# Mutating a minibinder against a glycosyltransferase

The target was a glycosyltransferase from Ligilactobacillus salivarius.

Target sequence: MLPGIGEKDKLLCIIGSLTEQKNYFFMLEVMENLPDNYHLLCLGEGPLKQEIMNKIQQKKLQKKVHLLGFRKDVARVLKTIDVLVIPSLWEGFGLIAVEAMASQTPVIVSDVPGLAEVVGEAGVKCSVNDVEKFVQAIKKVVSDSEYSHKLTKLSEKQASKYDIRKMTENYLRLYKHLLE

Starting binder sequence: MKTLFEELLETAREIVKDEDPKLKKRLEEVEKDYYSGKISEKTGLINLHQLVEYVIEKRKEQQ

Folding the sequences together gives this model.
Amino acid sequence: MLPGIGEKDKLLCIIGSLTEQKNYFFMLEVMENLPDNYHLLCLGEGPLKQEIMNKIQQKKLQKKVHLLGFRKDVARVLKTIDVLVIPSLWEGFGLIAVEAMASQTPVIVSDVPGLAEVVGEAGVKCSVNDVEKFVQAIKKVVSDSEYSHKLTKLSEKQASKYDIRKMTENYLRLYKHLLE
Amino acid sequence: MKTLFEELLETAREIVKDEDPKLKKRLEEVEKDYYSGKISEKTGLINLHQLVEYVIEKRKEQQ
Repeated sequence: MLPGIGEKDKLLCIIGSLTEQKNYFFMLEVMENLPDNYHLLCLGEGPLKQEIMNKIQQKKLQKKVHLLGFRKDVARVLKTIDVLVIPSLWEGFGLIAVEAMASQTPVIVSDVPGLAEVVGEAGVKCSVNDVEKFVQAIKKVVSDSEYSHKLTKLSEKQASKYDIRKMTENYLRLYKHLLE
Repeated sequence: MKTLFEELLETAREIVKDEDPKLKKRLEEVEKDYYSGKISEKTGLINLHQLVEYVIEKRKEQQ
């Protein structure tokens, strides 16, 4: 993982493409409003990579926001972080939220159709682009162990409603249409 | 007879073949790690979905 991260540090994560949909620029605003020991791990690649890097430098977030590229050890990362954040403007797929809940990793998501239903009561839902709500939710999840434990207890039941193999069968039909 | 992983892998390969070479490289790493036993089927499926989702999202933003 990253050198110098210790017990006092809090690890937030976004897993997804570096696109406008995944709302990385909003998360940079959120990170500006969190203490210096909060770190955002960004797992993915995408067309906005350079623009995101430029904005990180402009906002002086180089010590707090880390672009790690594609990672093959996603399941291990989920078990290591304090919270997965999905601040997306919209979602057609909820796979990473399901995987996080199955890993007993707290999730905070935008309150948008699909994603809100996937997490149900097991995830914290915040209005899209509401910086203050996301900041408060993040702080509560990472600092209140009783609250985060309550969420992860609900996560196992919620995740059990979804089957990655069945979801893949459904998505594969849609993906094949892209090739036609 | 193709397994579910094999179907997704081949579909993803076709979707990414004319895209950023990093995507093809990443897909090959997922393939190698799955068949060598380094990652589970679940992890492999998730990684392949991420690659396809990247292309889908890129195309939507270009339209």

All structures and binding outcomes described here were computed predictions, not measurements.

Variant 1. The pair p.Ile46Thr and p.Ile56Val was a predicted setback relative to the starting design. Binder Ile46 had rested against target Glu99, and binder Ile56 against target Tyr175 and Leu178. Both replacements only grazed the target, suggesting that the smaller side chains lacked reach. The starting design remained the parent sequence, the best design so far and the basis for the next comparison.

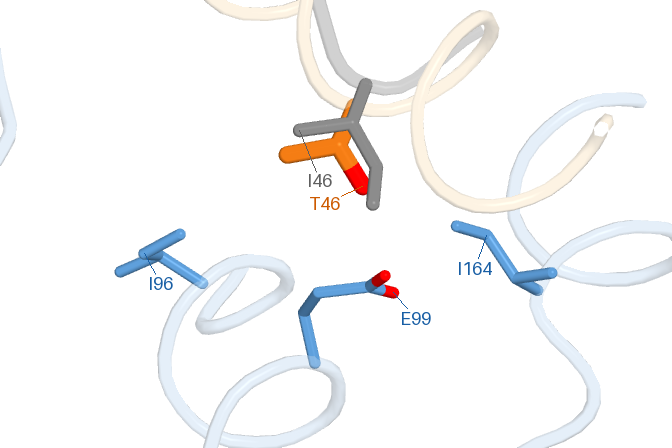
The p.Ile46Thr site, with the old side chain gray, the new one orange, and target Ile96, Glu99 and Ile164 blue. Each close-up shows one of several predicted models, with close polar atoms joined by dashes; a bond that most other predictions lack is treated as absent in the text.

Variant 2. With p.Glu14Ile, p.Glu41Ala and p.Arg59Ser swapped in, predicted binding ended up far weaker. In the parent sequence, Glu14 had contacted target Leu179, Glu41 had formed a salt bridge with target Arg165, and Arg59 had brushed target Leu178. The variant could not be placed reliably on the target, so loss of the salt bridge was only a possible cause.

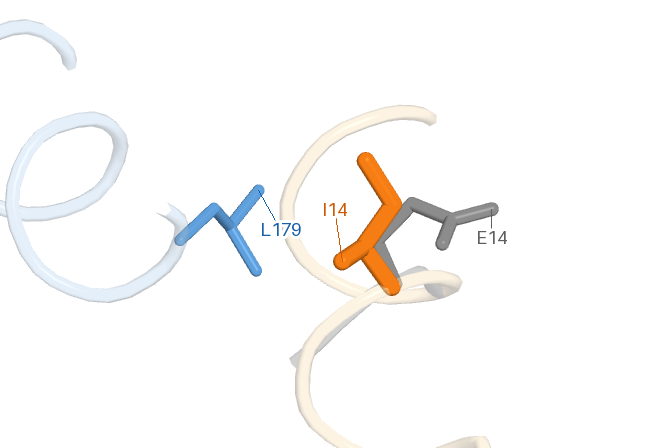
The p.Glu14Ile site beside target Leu179, with the variant overlaid on the parent's pose.

Variant 3. The p.Gln50Met and p.Lys58Ala changes helped predicted binding. On the binder's third helix, Gln50 had scarcely reached target Ile15 and Val74, whereas Met50 settled against Val74, plausibly a better match for that nonpolar side chain. Binder Lys58 had lacked a steady partner, and Ala58 lightly touched target Thr19 and Pro47. Binder Lys22 also gained a salt bridge with target Glu45. Neither mutation could be credited alone, and both entered the parent sequence.

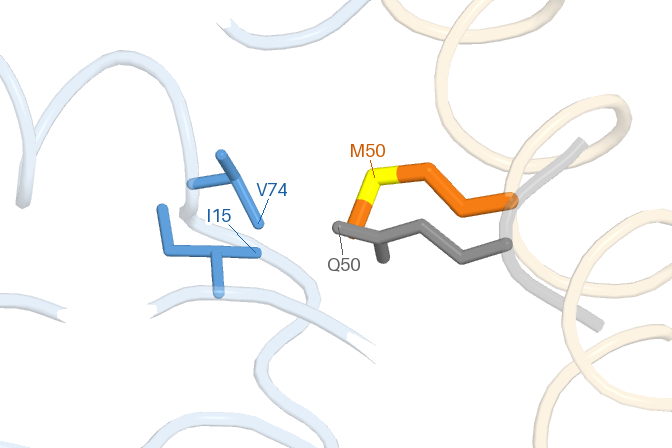
The p.Gln50Met site with target Ile15 and Val74.

Variant 4. The mutation p.Asn47Arg was predicted to be a large setback. Binder Asn47 had skimmed target Arg71 and Lys72, while arginine reached target Glu99 and formed a salt bridge. Farther along the helix, however, binder Glu57 and Glu61 lost packing against target Ser17 and Leu48, respectively. Accommodating the long side chain may have shifted the helix, costing more than the new charge pair returned.

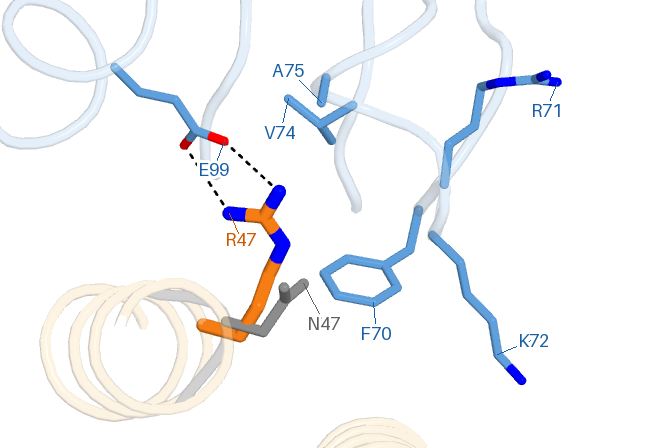
The p.Asn47Arg site with target Phe70, Arg71, Lys72 and Glu99.

Variant 5. Swapping in p.Leu23Ile, p.Ile56Leu and p.Glu57Asn gave a weaker predicted binder. The two hydrophobic replacements kept their target partners, Phe70 for position 23 and Tyr175 and Leu178 for position 56. Binder Glu57 had made a hydrogen bond to target Ser17 and a salt bridge with target Lys22, but the shorter, neutral asparagine offered only a hydrogen bond to target Gln21. That exchange seemed the likeliest cost, although it was not isolated.

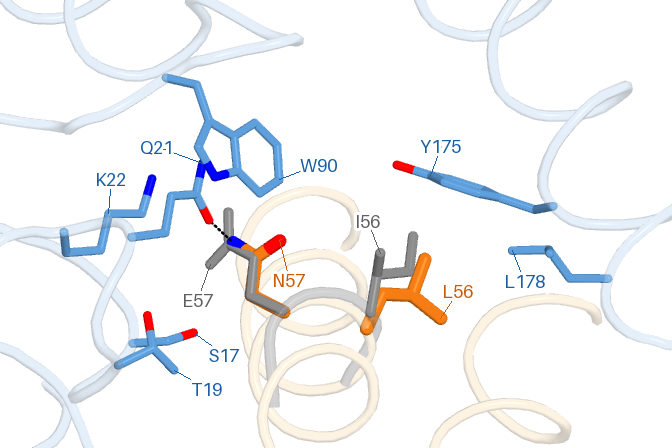
The p.Glu57Asn and p.Ile56Leu sites with target Ser17, Gln21, Lys22, Tyr175 and Leu178.

Variant 6. The p.Glu61Val change hurt predicted binding. Near the binder's C-terminus, Glu61 had lain against target Thr19, Glu20, Pro47 and Leu48 and hydrogen-bonded to the Glu20 backbone. Valine, whose side chain cannot make that bond, kept only a faint contact with Glu20. Glutamate's reach and bonding apparently outweighed the drawback of sitting near another negative charge.

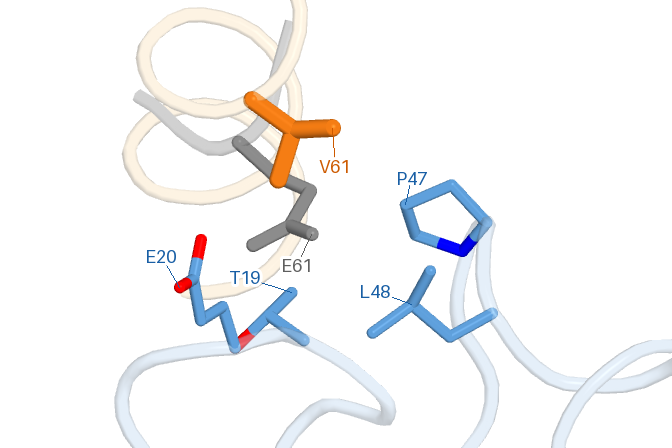
The p.Glu61Val site with target Thr19, Glu20, Pro47 and Leu48.

Variant 7. Together, p.Arg26Tyr and p.Leu45Phe were a computed setback. On the binder's second helix, Tyr26 kept arginine's contacts with target Phe70 and Lys72, but its hydrogen bond went to the backbone of Arg71 instead of Lys72. Binder Phe45 added target Thr168 to leucine's contact with Ile164. Meanwhile, binder Lys22 lost its salt bridge to target Glu45, and binder Ile46 left target Ile164. The rings may have won local contacts at their neighbors' expense.

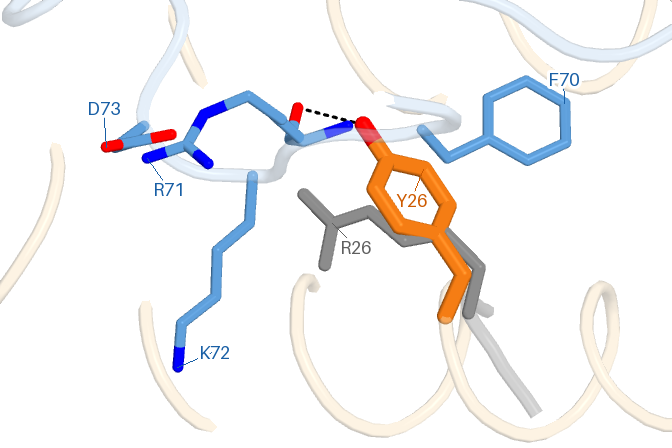
The p.Arg26Tyr site with target Phe70, Arg71, Lys72 and Asp73.

Variant 8. With p.Glu14Leu swapped in, the design was expected to bind much like the parent sequence. Either side chain at this first-helix position leaned on target Leu179, and no other contacts changed. The negative charge therefore seemed dispensable, but a hydrophobic replacement brought no evident benefit. The parent sequence kept Glu14.

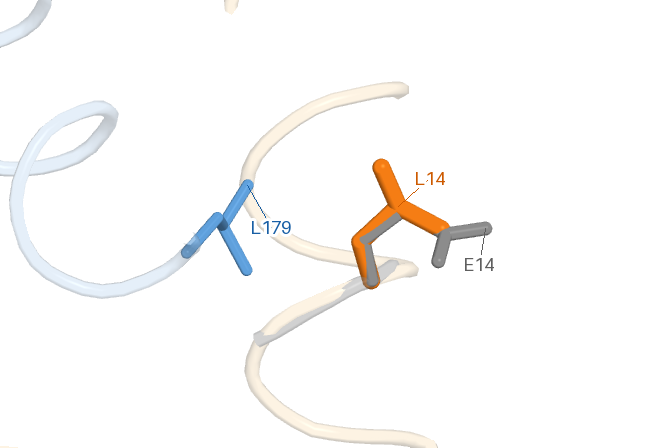
The p.Glu14Leu site beside target Leu179.

Variant 9. The p.Leu45Val change hurt predicted binding severely. Binder Leu45 had nestled against target Ile164, and the variant yielded no dependable bound arrangement in which to inspect new contacts. Valine is shorter, branches closer to the backbone and is less favorable in helices, so either lost reach or a less stable helix could have contributed.

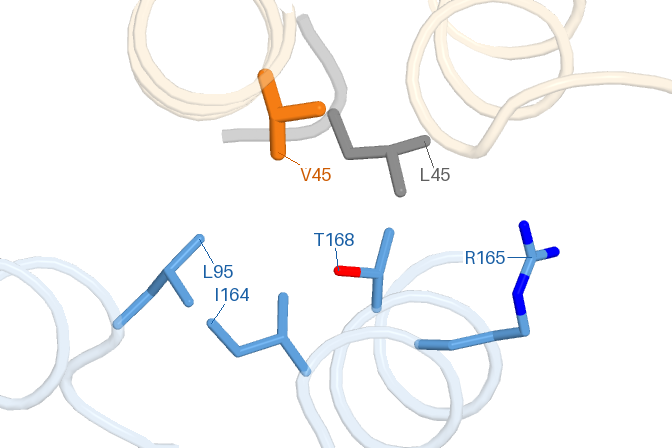
The p.Leu45Val site with target Leu95, Ile164, Arg165 and Thr168.

Variant 10. The mutation p.Leu4Phe was modelled as a major setback. Near the start of the binder's first helix, Leu4 had fitted against target Arg165, Thr168 and Glu169. Phenylalanine lost Thr168, and distant contacts went too, including the hydrogen bond from binder Arg26 to the target Lys72 backbone. The rigid ring may have changed how the whole binder sat.

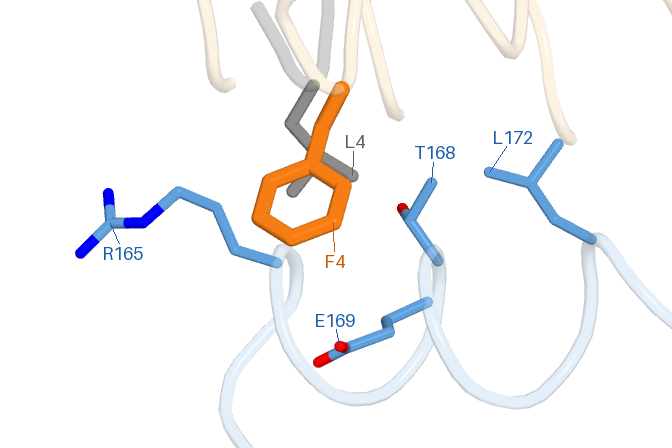
The p.Leu4Phe site with target Arg165, Thr168, Glu169 and Leu172.

Variant 11. Swapping in p.His49Ile produced a stronger predicted binder. Midway along the binder's third helix, His49 had contacted target Leu95 and hydrogen-bonded to target Thr168 and Tyr175. Isoleucine gave up those bonds and packed among target Leu95, Thr168 and Tyr171. Binder Leu45 gained contact with target Thr168, and binder Glu53 with both target tyrosines. This largely nonpolar patch probably rewarded hydrophobic fit over hydrogen bonds, which must repay the cost of shedding water. Ile49 joined the parent sequence.

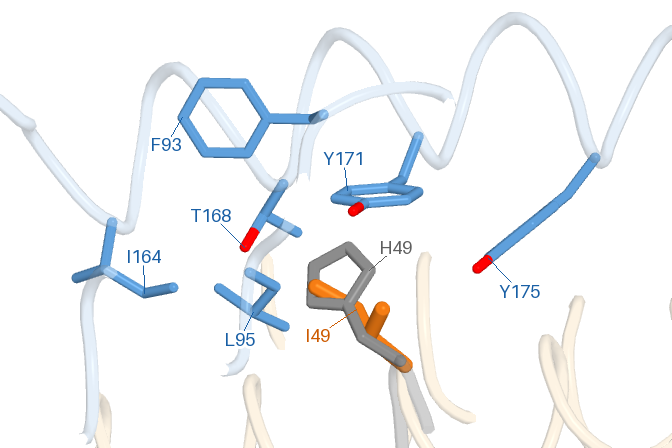
The p.His49Ile site with target Leu95, Thr168, Tyr171 and Tyr175.

Variant 12. The p.Thr11Phe, p.Ile46Arg and p.Tyr54Met changes greatly hurt predicted binding. Binder Phe11 extended threonine's contacts to target Lys176 and Leu179, Arg46 formed a salt bridge with target Glu99 but left Ile164, and Met54 retained target Ser17 and Phe70. Binder Leu8 lost target Thr168 and Tyr175, while binder Glu14 lost target Leu179. The bulky Phe11 may have lifted its neighbors away, though any of the mutations could have contributed.

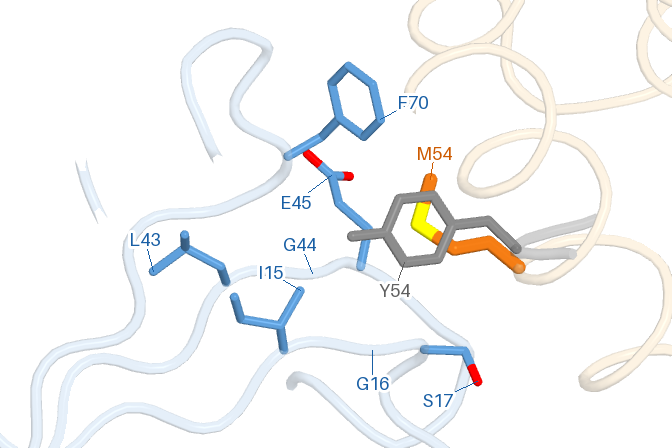
The p.Tyr54Met site with target Ser17, Gly44, Glu45 and Phe70.

Variant 13. The pair p.Val52Leu and p.Glu61Asp was a large predicted setback. Binder position 52 stayed against target Tyr175. Asp61 preserved glutamate's charge but lost the hydrogen bond to the target Glu20 backbone and the packing against Pro47 and Leu48. As with valine earlier, this suggested that length mattered at position 61, although a cost from Leu52 could not be excluded.

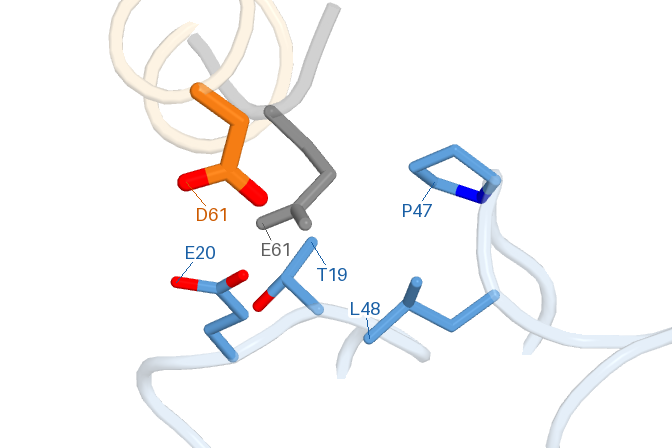
The p.Glu61Asp site with target Thr19, Glu20, Pro47 and Leu48.

Variant 14. With p.Arg26Gln, p.Tyr54Ala and p.Ile56Leu swapped in, modelled binding ended up stronger. Binder position 26 moved from target Lys72 to Phe70, Ala54 gave up target Phe70 and merely brushed Ser17, and Leu56 kept target Tyr175 and Leu178. Target Lys72 gained a salt bridge with binder Asp33 and a backbone hydrogen bond with binder Asn47, while binder Lys42 paired with target Glu99. Removing bulk, along with a positive charge near Lys72, may have let the binder settle better. The mutations entered the parent sequence together, their separate effects unknown.

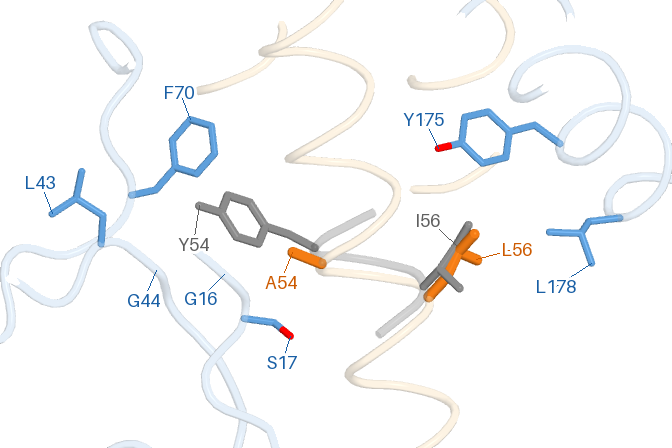
The p.Tyr54Ala and p.Ile56Leu sites with target Ser17, Phe70, Tyr175 and Leu178.

Variant 15. The p.Glu7Arg, p.Glu14Asp and p.Ala58Ser changes hurt computed binding. Binder Glu7 had formed a salt bridge with target Lys176. Arginine paired with target Glu169 instead, but placed its positive charge near that lysine. Binder Asp14 and Ser58 retained target Leu179 and Pro47, respectively. Repulsion was one plausible cause, and lost packing between binder Leu45 and target Ile164 was another.

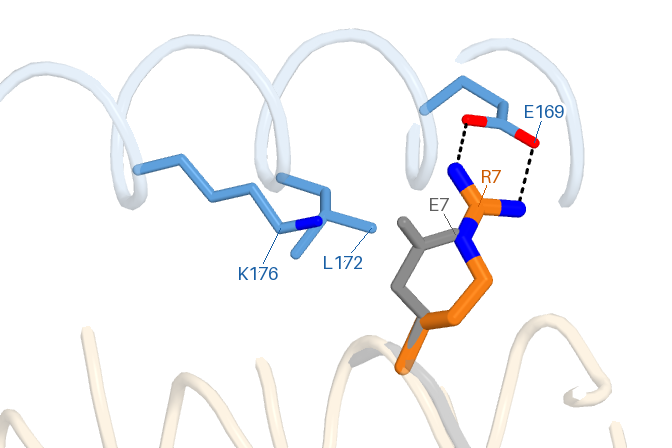
The p.Glu7Arg site with target Glu169, Leu172 and Lys176.

Variant 16. The mutation p.Glu57Phe was predicted to be a severe setback. The ring lay against target Thr19, Gln21 and Trp90, but could replace neither glutamate's hydrogen bond to target Ser17 nor its salt bridge with target Lys22. Binder Leu45 and Ile46 also lost target Ile164. The polar interactions appeared more valuable than aromatic packing, even with the like-charged target Glu91 nearby.

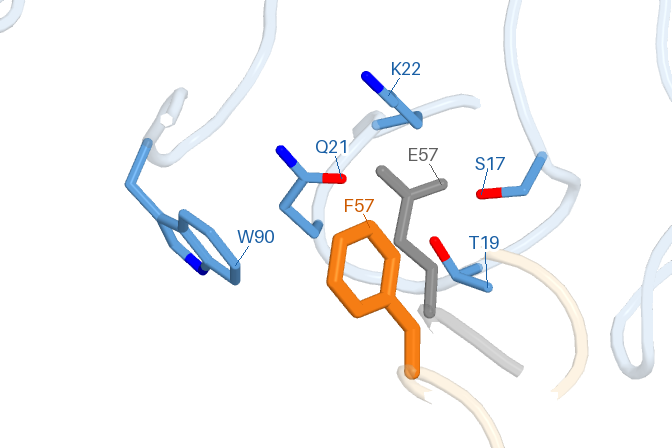
The p.Glu57Phe site with target Ser17, Thr19, Gln21, Lys22 and Trp90.

Variant 17. Swapping in p.Leu45Tyr left a weaker predicted binder. Tyrosine kept leucine's contact with target Thr168 and added a hydrogen bond to target Arg165, but both it and binder Ile46 lost target Ile164. Alongside the valine and phenylalanine variants, this suggested that the site preferred leucine's particular size and shape.

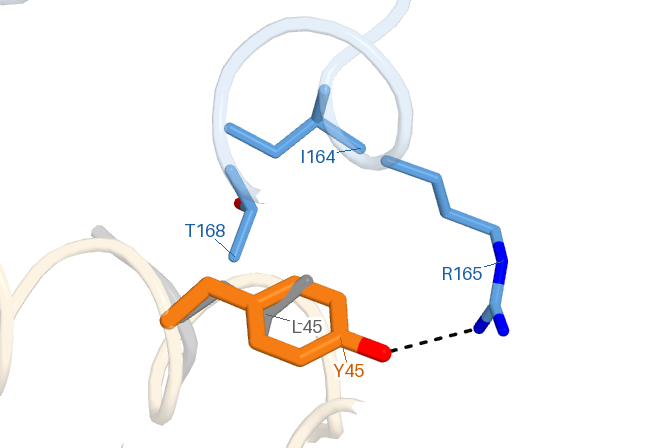
The p.Leu45Tyr site with target Ile164, Arg165 and Thr168.

The best design overall was variant 14, which carried p.Arg26Gln, p.His49Ile, p.Gln50Met, p.Tyr54Ala, p.Ile56Leu and p.Lys58Ala. It was predicted to bind far better than the starting design, with a confidently modelled interface.

Final binder sequence: MKTLFEELLETAREIVKDEDPKLKKQLEEVEKDYYSGKISEKTGLINLIMLVEAVLEARKEQQ

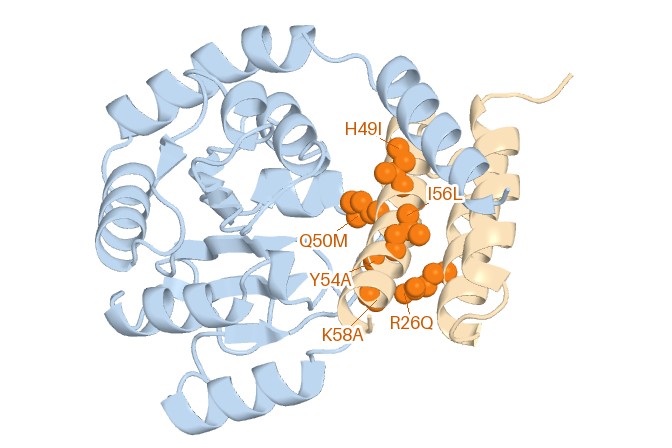
The final complex, with the target pale blue, the binder pale orange and the side chains that differ from the start as orange spheres.

For this target, the predictions favored a nonpolar core on the binder's third helix: Leu45 against target Ile164 and Thr168, Ile49 against target Leu95 and Tyr171, and Met50 against target Phe70 and Val74. Single mutations supported the choices at 45 and 49 most directly. Binder Ile46, Val52 and Leu56 extended this surface, the latter two covering target Tyr175, while on the first helix leucine suited position 4 much better than phenylalanine.

Around that core, the predictions favored long acidic side chains at binder positions 57 and 61, reaching target Ser17 and Lys22 and the target Glu20 backbone, respectively. The best design also paired binder Glu7, Asp33, Glu41 and Lys42 with target Lys176, Lys72, Arg165 and Glu99, in that order. Smaller residues at binder positions 26, 54 and 58 were favored, but only as parts of combined changes.

The predictions argued against aromatic rings at binder positions 4, 45 and 57, shorter side chains at 45 and 61, and arginine at 47. A new salt bridge or hydrogen bond was often a poor trade when packing elsewhere was lost.